# Fitting an antibody to an acidic, partly hydrophobic surface

How can a binder cover exposed hydrophobic side chains when charged groups, which are costly to take out of water, lie right beside them? That problem faces an antibody Fv at a site of helices and loops on the delta subunit of a putative methyl-viologen-reducing hydrogenase from Carboxydothermus. All structures here are computed, so every effect on binding is a prediction rather than a measurement.

Target: MTAKILIYQCSYCSYLTFDLLSQYKISLPDNIVLTDLPCTGTISVNMLLEAVENGFEKVFVLGGTGNDCRFLKGSQRAQKRVEEAVKILKEIGYDRATIAFYGLKPGDVDSLKNILSTI

Starting design: VH: QVQLVQSGAEVKKPGSSVKVSCKASGGFSNFDSINWVRQAPGQGLEWMGGILLIYGYINYAQKFQGRVTITADKSTSTAYMELSSLRSEDTAVYYCARVPSPRRNDPPGMDVWGQGTTVTVSS VL: QSVLTQPPSASGTPGQRVTISCSGSSSNIGIDAVNWYQQLPGTAPKLLIYDNNKRPSGVPDRFSGSKSGTSASLAISGLQSEDEADYYCAATSPLGTITVFGGGIKLTVL

The predicted pose of the binder on its target:
Amino acid sequence: MTAKILIYQCSYCSYLTFDLLSQYKISLPDNIVLTDLPCTGTISVNMLLEAVENGFEKVFVLGGTGNDCRFLKGSQRAQKRVEEAVKILKEIGYDRATIAFYGLKPGDVDSLKNILSTI
Amino acid sequence: QVQLVQSGAEVKKPGSSVKVSCKASGGFSNFDSINWVRQAPGQGLEWMGGILLIYGYINYAQKFQGRVTITADKSTSTAYMELSSLRSEDTAVYYCARVPSPRRNDPPGMDVWGQGTTVTVSS
Amino acid sequence: QSVLTQPPSASGTPGQRVTISCSGSSSNIGIDAVNWYQQLPGTAPKLLIYDNNKRPSGVPDRFSGSKSGTSASLAISGLQSEDEADYYCAATSPLGTITVFGGGIKLTVL
Repeated sequence: MTAKILIYQCSYCSYLTFDLLSQYKISLPDNIVLTDLPCTGTISVNMLLEAVENGFEKVFVLGGTGNDCRFLKGSQRAQKRVEEAVKILKEIGYDRATIAFYGLKPGDVDSLKNILSTI
Repeated sequence: QVQLVQSGAEVKKPGSSVKVSCKASGGFSNFDSINWVRQAPGQGLEWMGGILLIYGYINYAQKFQGRVTITADKSTSTAYMELSSLRSEDTAVYYCARVPSPRRNDPPGMDVWGQGTTVTVSS
Repeated sequence: QSVLTQPPSASGTPGQRVTISCSGSSSNIGIDAVNWYQQLPGTAPKLLIYDNNKRPSGVPDRFSGSKSGTSASLAISGLQSEDEADYYCAATSPLGTITVFGGGIKLTVL
């Protein structure tokens, strides 16, 4: 049985990288649901917990790194929201879901391929 | 042993609101969820909403979205469900129920139920 | 309408094995744990089975649950007159804040 995976991505920061991956004819596995956001800084703890409640065993947020984020602090806010959601799951003792943040530079296909191979 | 004690029966007019309380005799754990379920006369169980206490994370059944509000007061170990814009079809017994923490990754059920609160909506 | 589908009634005689069905979808039973509740007349529901097949303390082992795909079953072996009740299946989300119920089934012991 293959884990159900949700990826939230920044339309600006990671979309180009997914487009490049597609041009190299590397397809996403069928168990991945990819959701675009205008900025990952709009991610809330509620959205992350909702994904777990909807049966996603892995919930990933792909944001920009440092100065690459169009909204200067959007990725930092997303990372903090991910950390809070992880803390909540740990405190209630639920370990069947993984919530993580990954930073990507636009066009970094190698890092994206590595992330996809390890999930 | 945890017991959930609910407020008493209420008779309401259409268009009004009702707020039902649910007090935990042993206190609520921050790690529990409190759910609200109603049962109209001769009908089955209908889930209304639930709250995860540690963060205040709430879900409502779509049918009740906009009319139901679920809250909790940790200092009094009391959860509340308020249903507004009452109609005659809202006549039912309203239950609160605890879903315990999923410790050891055992997905939980509603293991403790309140005694129920009868709400009658009549003109 | 209930989200999960159960037949409206079932019957059996003392000592029989009775199986009560519950049908859902990939969005509920397919991914969520199934619970069963017993409701005696005039009382609040009581948790009978959780996490598909587990019994809370105090529930006799003649009650058993199972889940296959998008369907679930409650089996009662050695049927007794006190088992006459309404039975509800439910699917509960991993963190316990979402539940969907079946319409309930009235079990009559003849």

Numbering is sequential along each chain. Antibody residues are marked VH or VL, and unmarked residues belong to the target. Each trial modifies the reference, the best design so far.

## The loop from Gly93 to Arg96

Problem 1. VH Asn105 hydrogen-bonds to Asp95 and rests against Arg96. What follows from changing VH Asn105 to Gly?

Solution. Predicted binding is about the same, so the start remains the reference. The glycine backbone hydrogen-bonds to Arg96, perhaps offsetting the lost contacts.

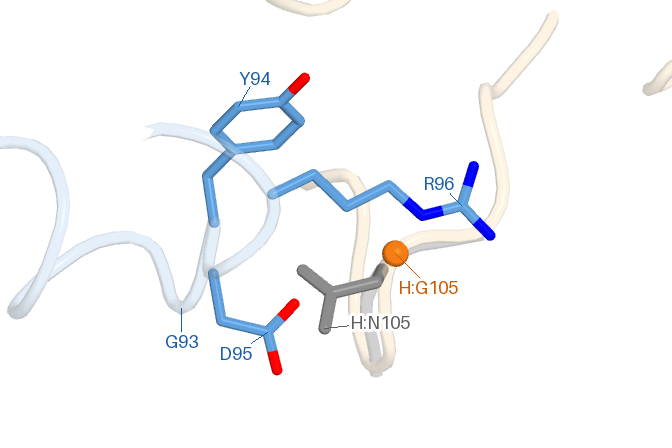
VH Asn105 to Gly, with the old side chain gray, the replacement orange, and target residues including Asp95 and Arg96 blue. Each close-up shows one of several predicted models, with close polar atoms joined by dashes; the text counts only contacts that most of the models share.

Problem 2. VH Asp32 has no steady contact with the target. What does changing VH Asp32 to Arg do?

Solution. The replacement is predicted to strengthen binding and enters the reference. Arginine reaches Ile92, although VH Phe31 loses its contacts. Reversing the charge probably suits this acidic surface.

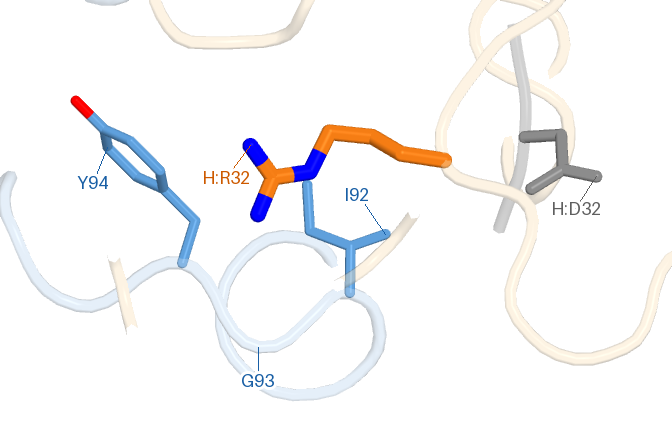
VH Asp32 to Arg, near target Ile92, Gly93 and Tyr94.

## The helical face

Problem 3. VH Tyr55 lies against Val45, Leu49 and Ile88, VH Tyr57 covers Asn46, Leu49, Glu50 and Glu53, and VL Ser93 hydrogen-bonds to Glu53. What comes of VH Tyr55 to His, VH Tyr57 to Arg and VL Ser93 to Thr?

Solution. Together they are predicted to weaken binding and are dropped. Arginine forms a salt bridge with Glu53, but histidine misses Val45 and VL Thr97 loses its backbone hydrogen bond to Glu53. Those losses may outweigh the new charge pair.

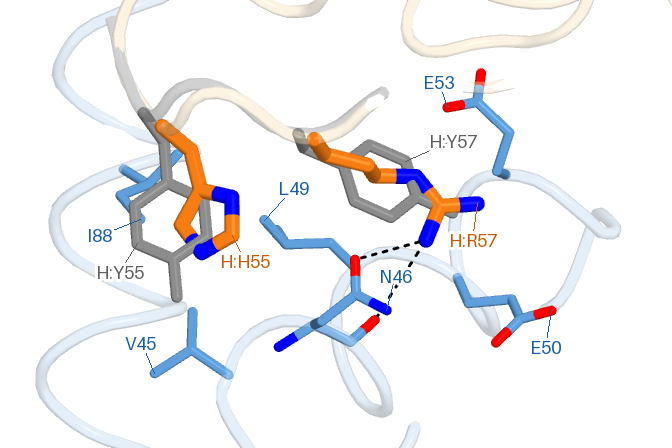
VH Tyr55 to His and Tyr57 to Arg, near target Val45, Leu49 and Glu53.

Problem 4. VH Tyr55 covers the same hydrophobic patch, VH Ser101 hydrogen-bonds to the Ile92 backbone, and VH Asn105 meets Asp95 and Arg96. How do VH Tyr55 to Phe, VH Ser101 to Lys and VH Asn105 to Arg fare?

Solution. Predicted binding holds level, and the reference stays. Phenylalanine keeps the hydrophobic contacts, while lysine pairs with Glu91 and arginine with Asp95. The salt bridges may only repay the cost of shedding water.

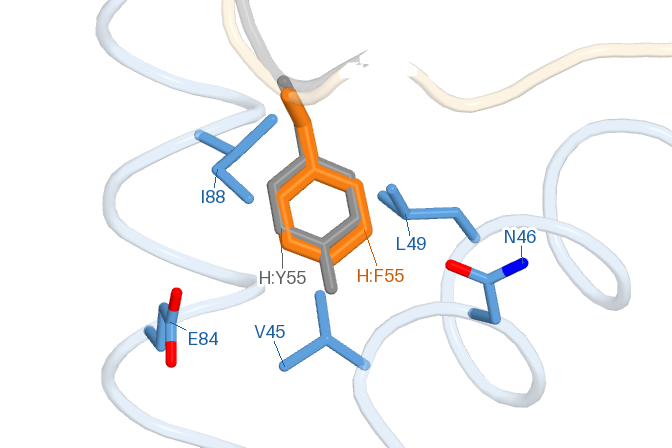
VH Tyr55 to Phe, near target Val45, Leu49 and Ile88.

Problem 5. With VH Tyr57 spanning Asn46, Leu49, Glu50 and Glu53, and VH Ser101 bonded to Ile92, what about VH Tyr57 to Leu plus VH Ser101 to Lys?

Solution. This pair is predicted to strengthen binding, and both carry forward. Leucine keeps all but Glu53, lysine lies against Ile92, and VH Asn59 gains a hydrogen bond to Glu50. Added positive charge may help, but neither replacement is tested alone.

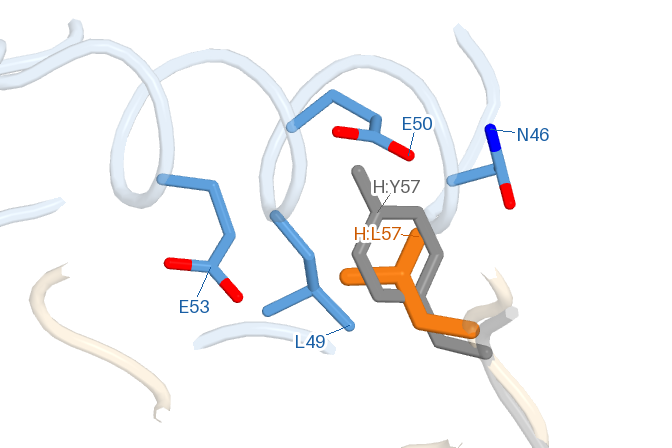
VH Tyr57 to Leu, near target Asn46, Leu49 and Glu50.

## Around Ile92 and the adjoining loop

Problem 6. VH Arg32 touches Ile92 and Tyr94, while VH Asn59 and VL Ser93 hydrogen-bond to Glu50 and Glu53, respectively. What results from VH Arg32 to Leu, VH Asn59 to Tyr and VL Ser93 to Tyr?

Solution. The set is predicted to weaken binding greatly and is discarded. The modelled complex is too uncertain for contacts to explain why.

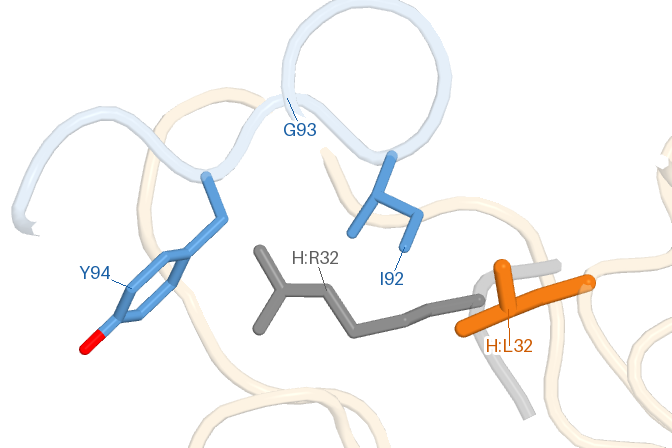
VH Arg32 to Leu, with target Ile92 and Tyr94.

Problem 7. Given its contacts with Ile92 and Tyr94, what happens on changing VH Arg32 to Lys?

Solution. Little change in binding is predicted, so arginine stays. Lysine touches only Ile92, suggesting that a long, positive side chain matters more than the Tyr94 contact.

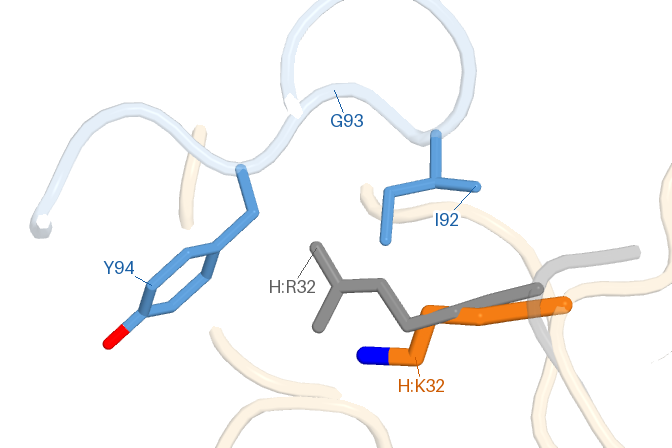
VH Arg32 to Lys, near target Ile92 and Tyr94.

Problem 8. VH Lys101 touches Ile92, and VH Asn105 hydrogen-bonds to Asp95 and Arg96. What is the effect of VH Lys101 to Arg with VH Asn105 to Arg?

Solution. The variant roughly matches the reference in predicted binding and is not kept. VH Arg101 bonds to the Glu91 backbone. VH Arg105 pairs with Asp95 but sits near Arg96, so attraction and repulsion may cancel.

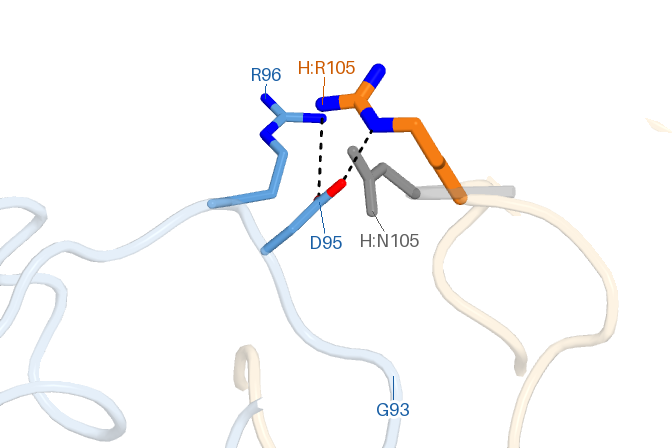
VH Asn105 to Arg, near target Asp95 and Arg96.

Problem 9. VH Arg32 still rests on Ile92 and Tyr94. How does an aromatic replacement, VH Arg32 to Tyr, compare?

Solution. Tyrosine is predicted to weaken binding and is set aside. It retains Ile92, as lysine does, which points to the missing charge as a likely cause.

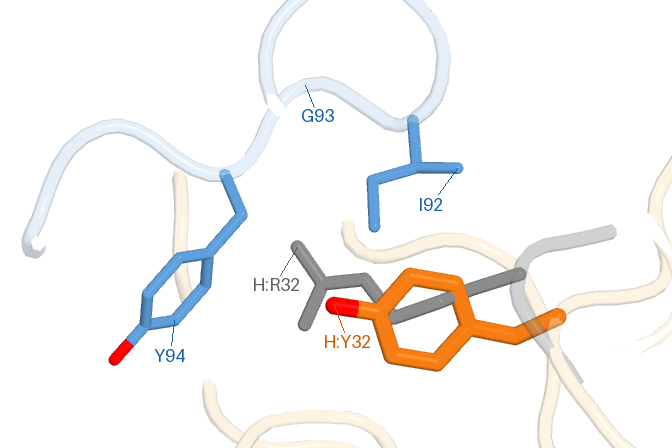
VH Arg32 to Tyr, near target Ile92 and Tyr94.

Problem 10. VH Pro107 sits against Arg96. What does VH Pro107 to Glu bring?

Solution. Glutamate is predicted to strengthen binding and joins the reference. It touches Tyr94 and Arg96, and salt bridges appear between VL Asp51 and Arg96 and between VH Lys101 and Glu91. An acid plausibly suits this positive spot, and removing proline may let the loop settle differently.

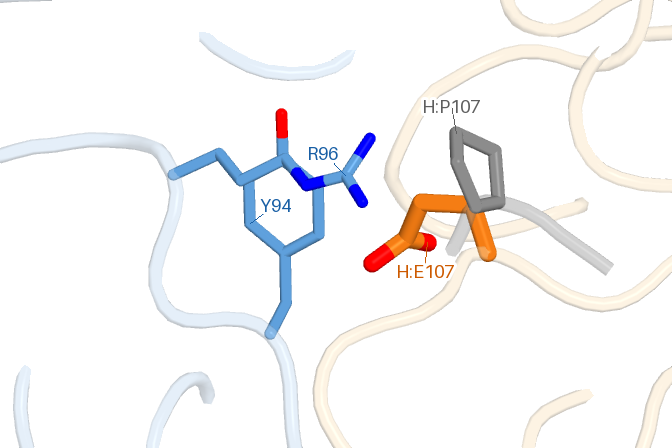
VH Pro107 to Glu, near target Tyr94 and Arg96.

## Across the helices and their edges

Problem 11. VH Tyr55 contacts Val45, Asn46, Leu49 and Ile88, VH Leu57 contacts Asn46, Leu49 and Glu50, and VL Ser93 bonds to Glu53. Where do VH Tyr55 to Ser, VH Leu57 to Asp and VL Ser93 to Thr lead?

Solution. They are predicted to weaken binding, leaving the reference in place. Threonine keeps the Glu53 bond, but serine only grazes the patch, and aspartate loses Leu49 while sitting near Glu50. Lost packing and charge repulsion probably contribute.

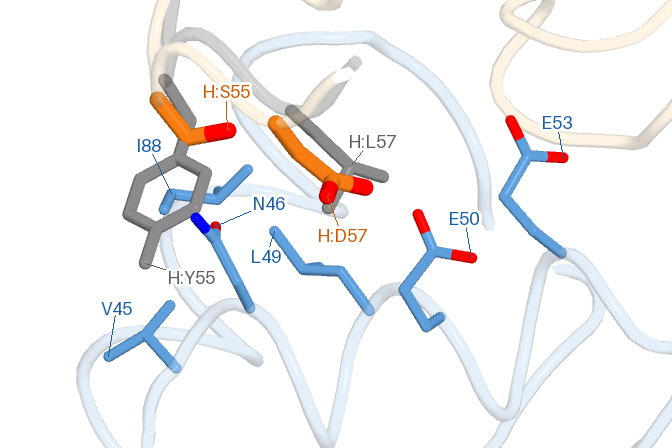
VH Tyr55 to Ser and Leu57 to Asp, near target Leu49, Glu50 and Ile88.

Problem 12. VH Arg32 now hydrogen-bonds to the backbones of Ile92 and Gly93, VH Pro102 touches Gly93, and VL Ile31 brushes Asn54 and Gly55. What about VH Arg32 to Pro, VH Pro102 to Arg and VL Ile31 to Arg?

Solution. Predicted binding scarcely moves, and none is retained. VH Pro32 makes no lasting contact, but VH Arg102 reaches Tyr94 and VL Arg31 bonds to the Asn54 backbone. The new arginines may compensate for the one removed.

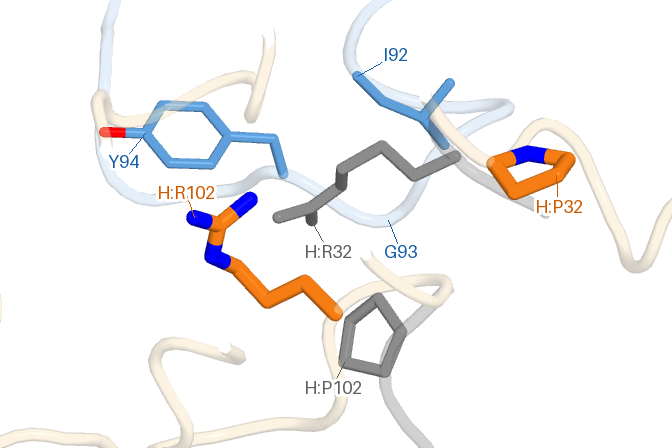
VH Arg32 to Pro and Pro102 to Arg, near target Ile92, Gly93 and Tyr94.

Problem 13. VH Arg32 has those backbone bonds and also leans on Ile92 and Tyr94. What happens with VH Arg32 to Gln?

Solution. Arginine stays, because glutamine is predicted to weaken binding. It touches Ile92 without the backbone bonds, and VH Lys101 loses its Glu91 salt bridge. Polarity without charge seems insufficient.

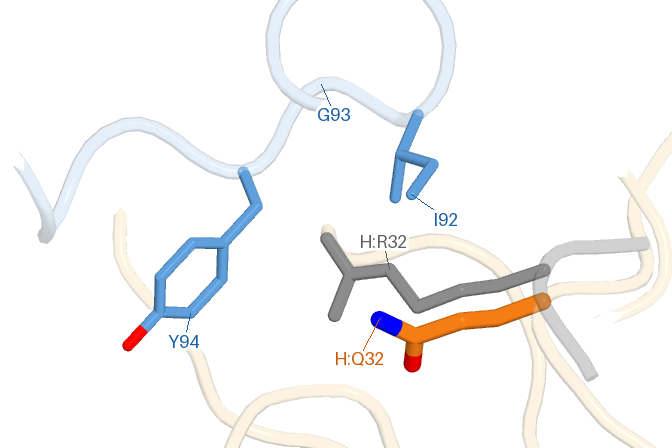
VH Arg32 to Gln, near target Ile92 and Gly93.

Problem 14. VH Arg32 engages Ile92 through Tyr94, and VH Ile54 touches Glu91. How does VH Arg32 to Tyr fare alongside VH Ile54 to Asn?

Solution. The pair is predicted to weaken binding sharply and is dropped. Both new residues touch Ile92, while VH Lys101 loses Glu91 and Ile92. The fall exceeds that for tyrosine alone, hinting that VH Ile54 matters, though the references differ.

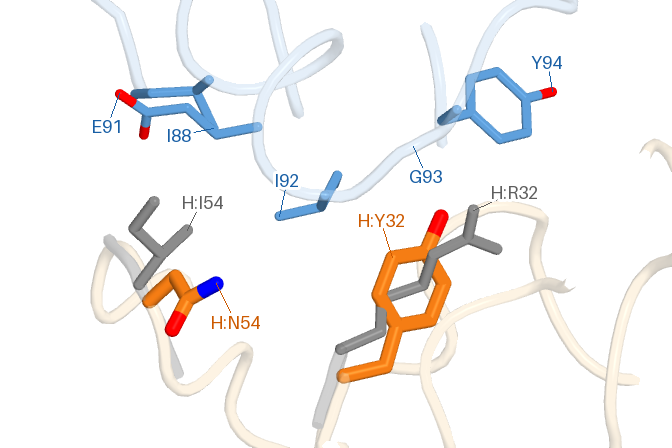
VH Arg32 to Tyr and Ile54 to Asn, near target Glu91 and Ile92.

Problem 15. Against the same Ile92 to Tyr94 stretch, what follows from shortening VH Arg32 to Ser?

Solution. This replacement is predicted to weaken binding, so the reference stands. Serine hardly reaches Ile92, and the Glu91 salt bridge disappears again. It probably lacks both the length and the charge.

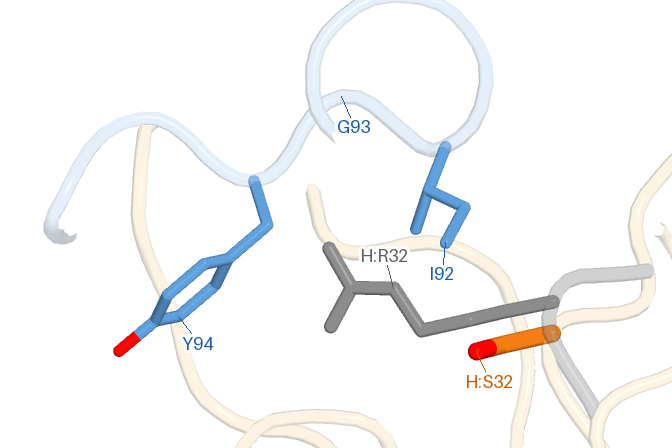
VH Arg32 to Ser, near target Ile92 and Tyr94.

Problem 16. VH Leu57 covers Asn46, Leu49 and Glu50, VH Asn105 now only skims Asp95 and Arg96, and VL Asp32 has no stable contact. What comes of VH Leu57 to Tyr, VH Asn105 to Gly and VL Asp32 to Tyr?

Solution. The combination is predicted to strengthen binding and becomes the reference. VH Tyr57 reaches Glu53 again, the VH Gly105 backbone bonds to Arg96, and VL Tyr32 bonds to the Glu53 backbone. Enclosing Glu53 and shedding an acid may help, but the credit cannot be divided.

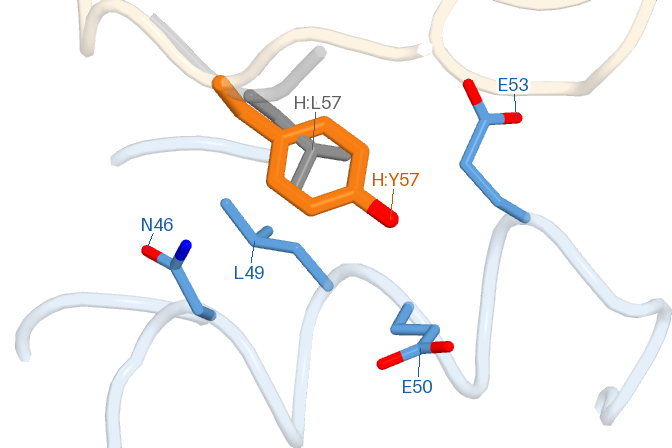
VH Leu57 to Tyr, near target Leu49, Glu50 and Glu53.

## The whole interface

The design from trial 16 is the best overall, with predicted binding far stronger than at the start.

Final design: VH: QVQLVQSGAEVKKPGSSVKVSCKASGGFSNFRSINWVRQAPGQGLEWMGGILLIYGYINYAQKFQGRVTITADKSTSTAYMELSSLRSEDTAVYYCARVPKPRRGDEPGMDVWGQGTTVTVSS VL: QSVLTQPPSASGTPGQRVTISCSGSSSNIGIYAVNWYQQLPGTAPKLLIYDNNKRPSGVPDRFSGSKSGTSASLAISGLQSEDEADYYCAATSPLGTITVFGGGIKLTVL

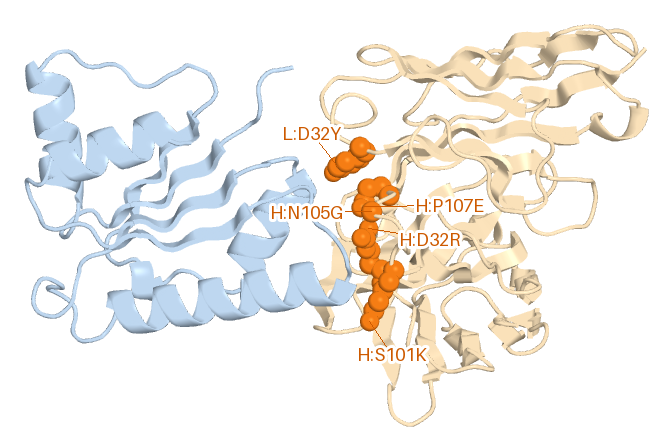
The final complex, with the target pale blue, the binder pale orange and side chains that differ from the start as orange spheres.

The predictions favor large side chains with hydrophobic surface over Val45, Leu49 and Ile88: an aromatic ring at VH 55, and tyrosine or leucine at VH 57. Near Glu91 and Ile92 they favor a long, positive residue at VH 32, and probably at VH 101. Glutamate suits VH 107 beside Arg96, while VL Tyr32, VL Ser93, VL Thr97 and the VL Leu95 backbone surround Glu53 with hydrogen bonds.

They disfavor removing the charge at VH 32 without compensation and, less certainly, small polar or acidic residues at VH 54, 55 and 57. An extra salt bridge does not by itself ensure stronger predicted binding.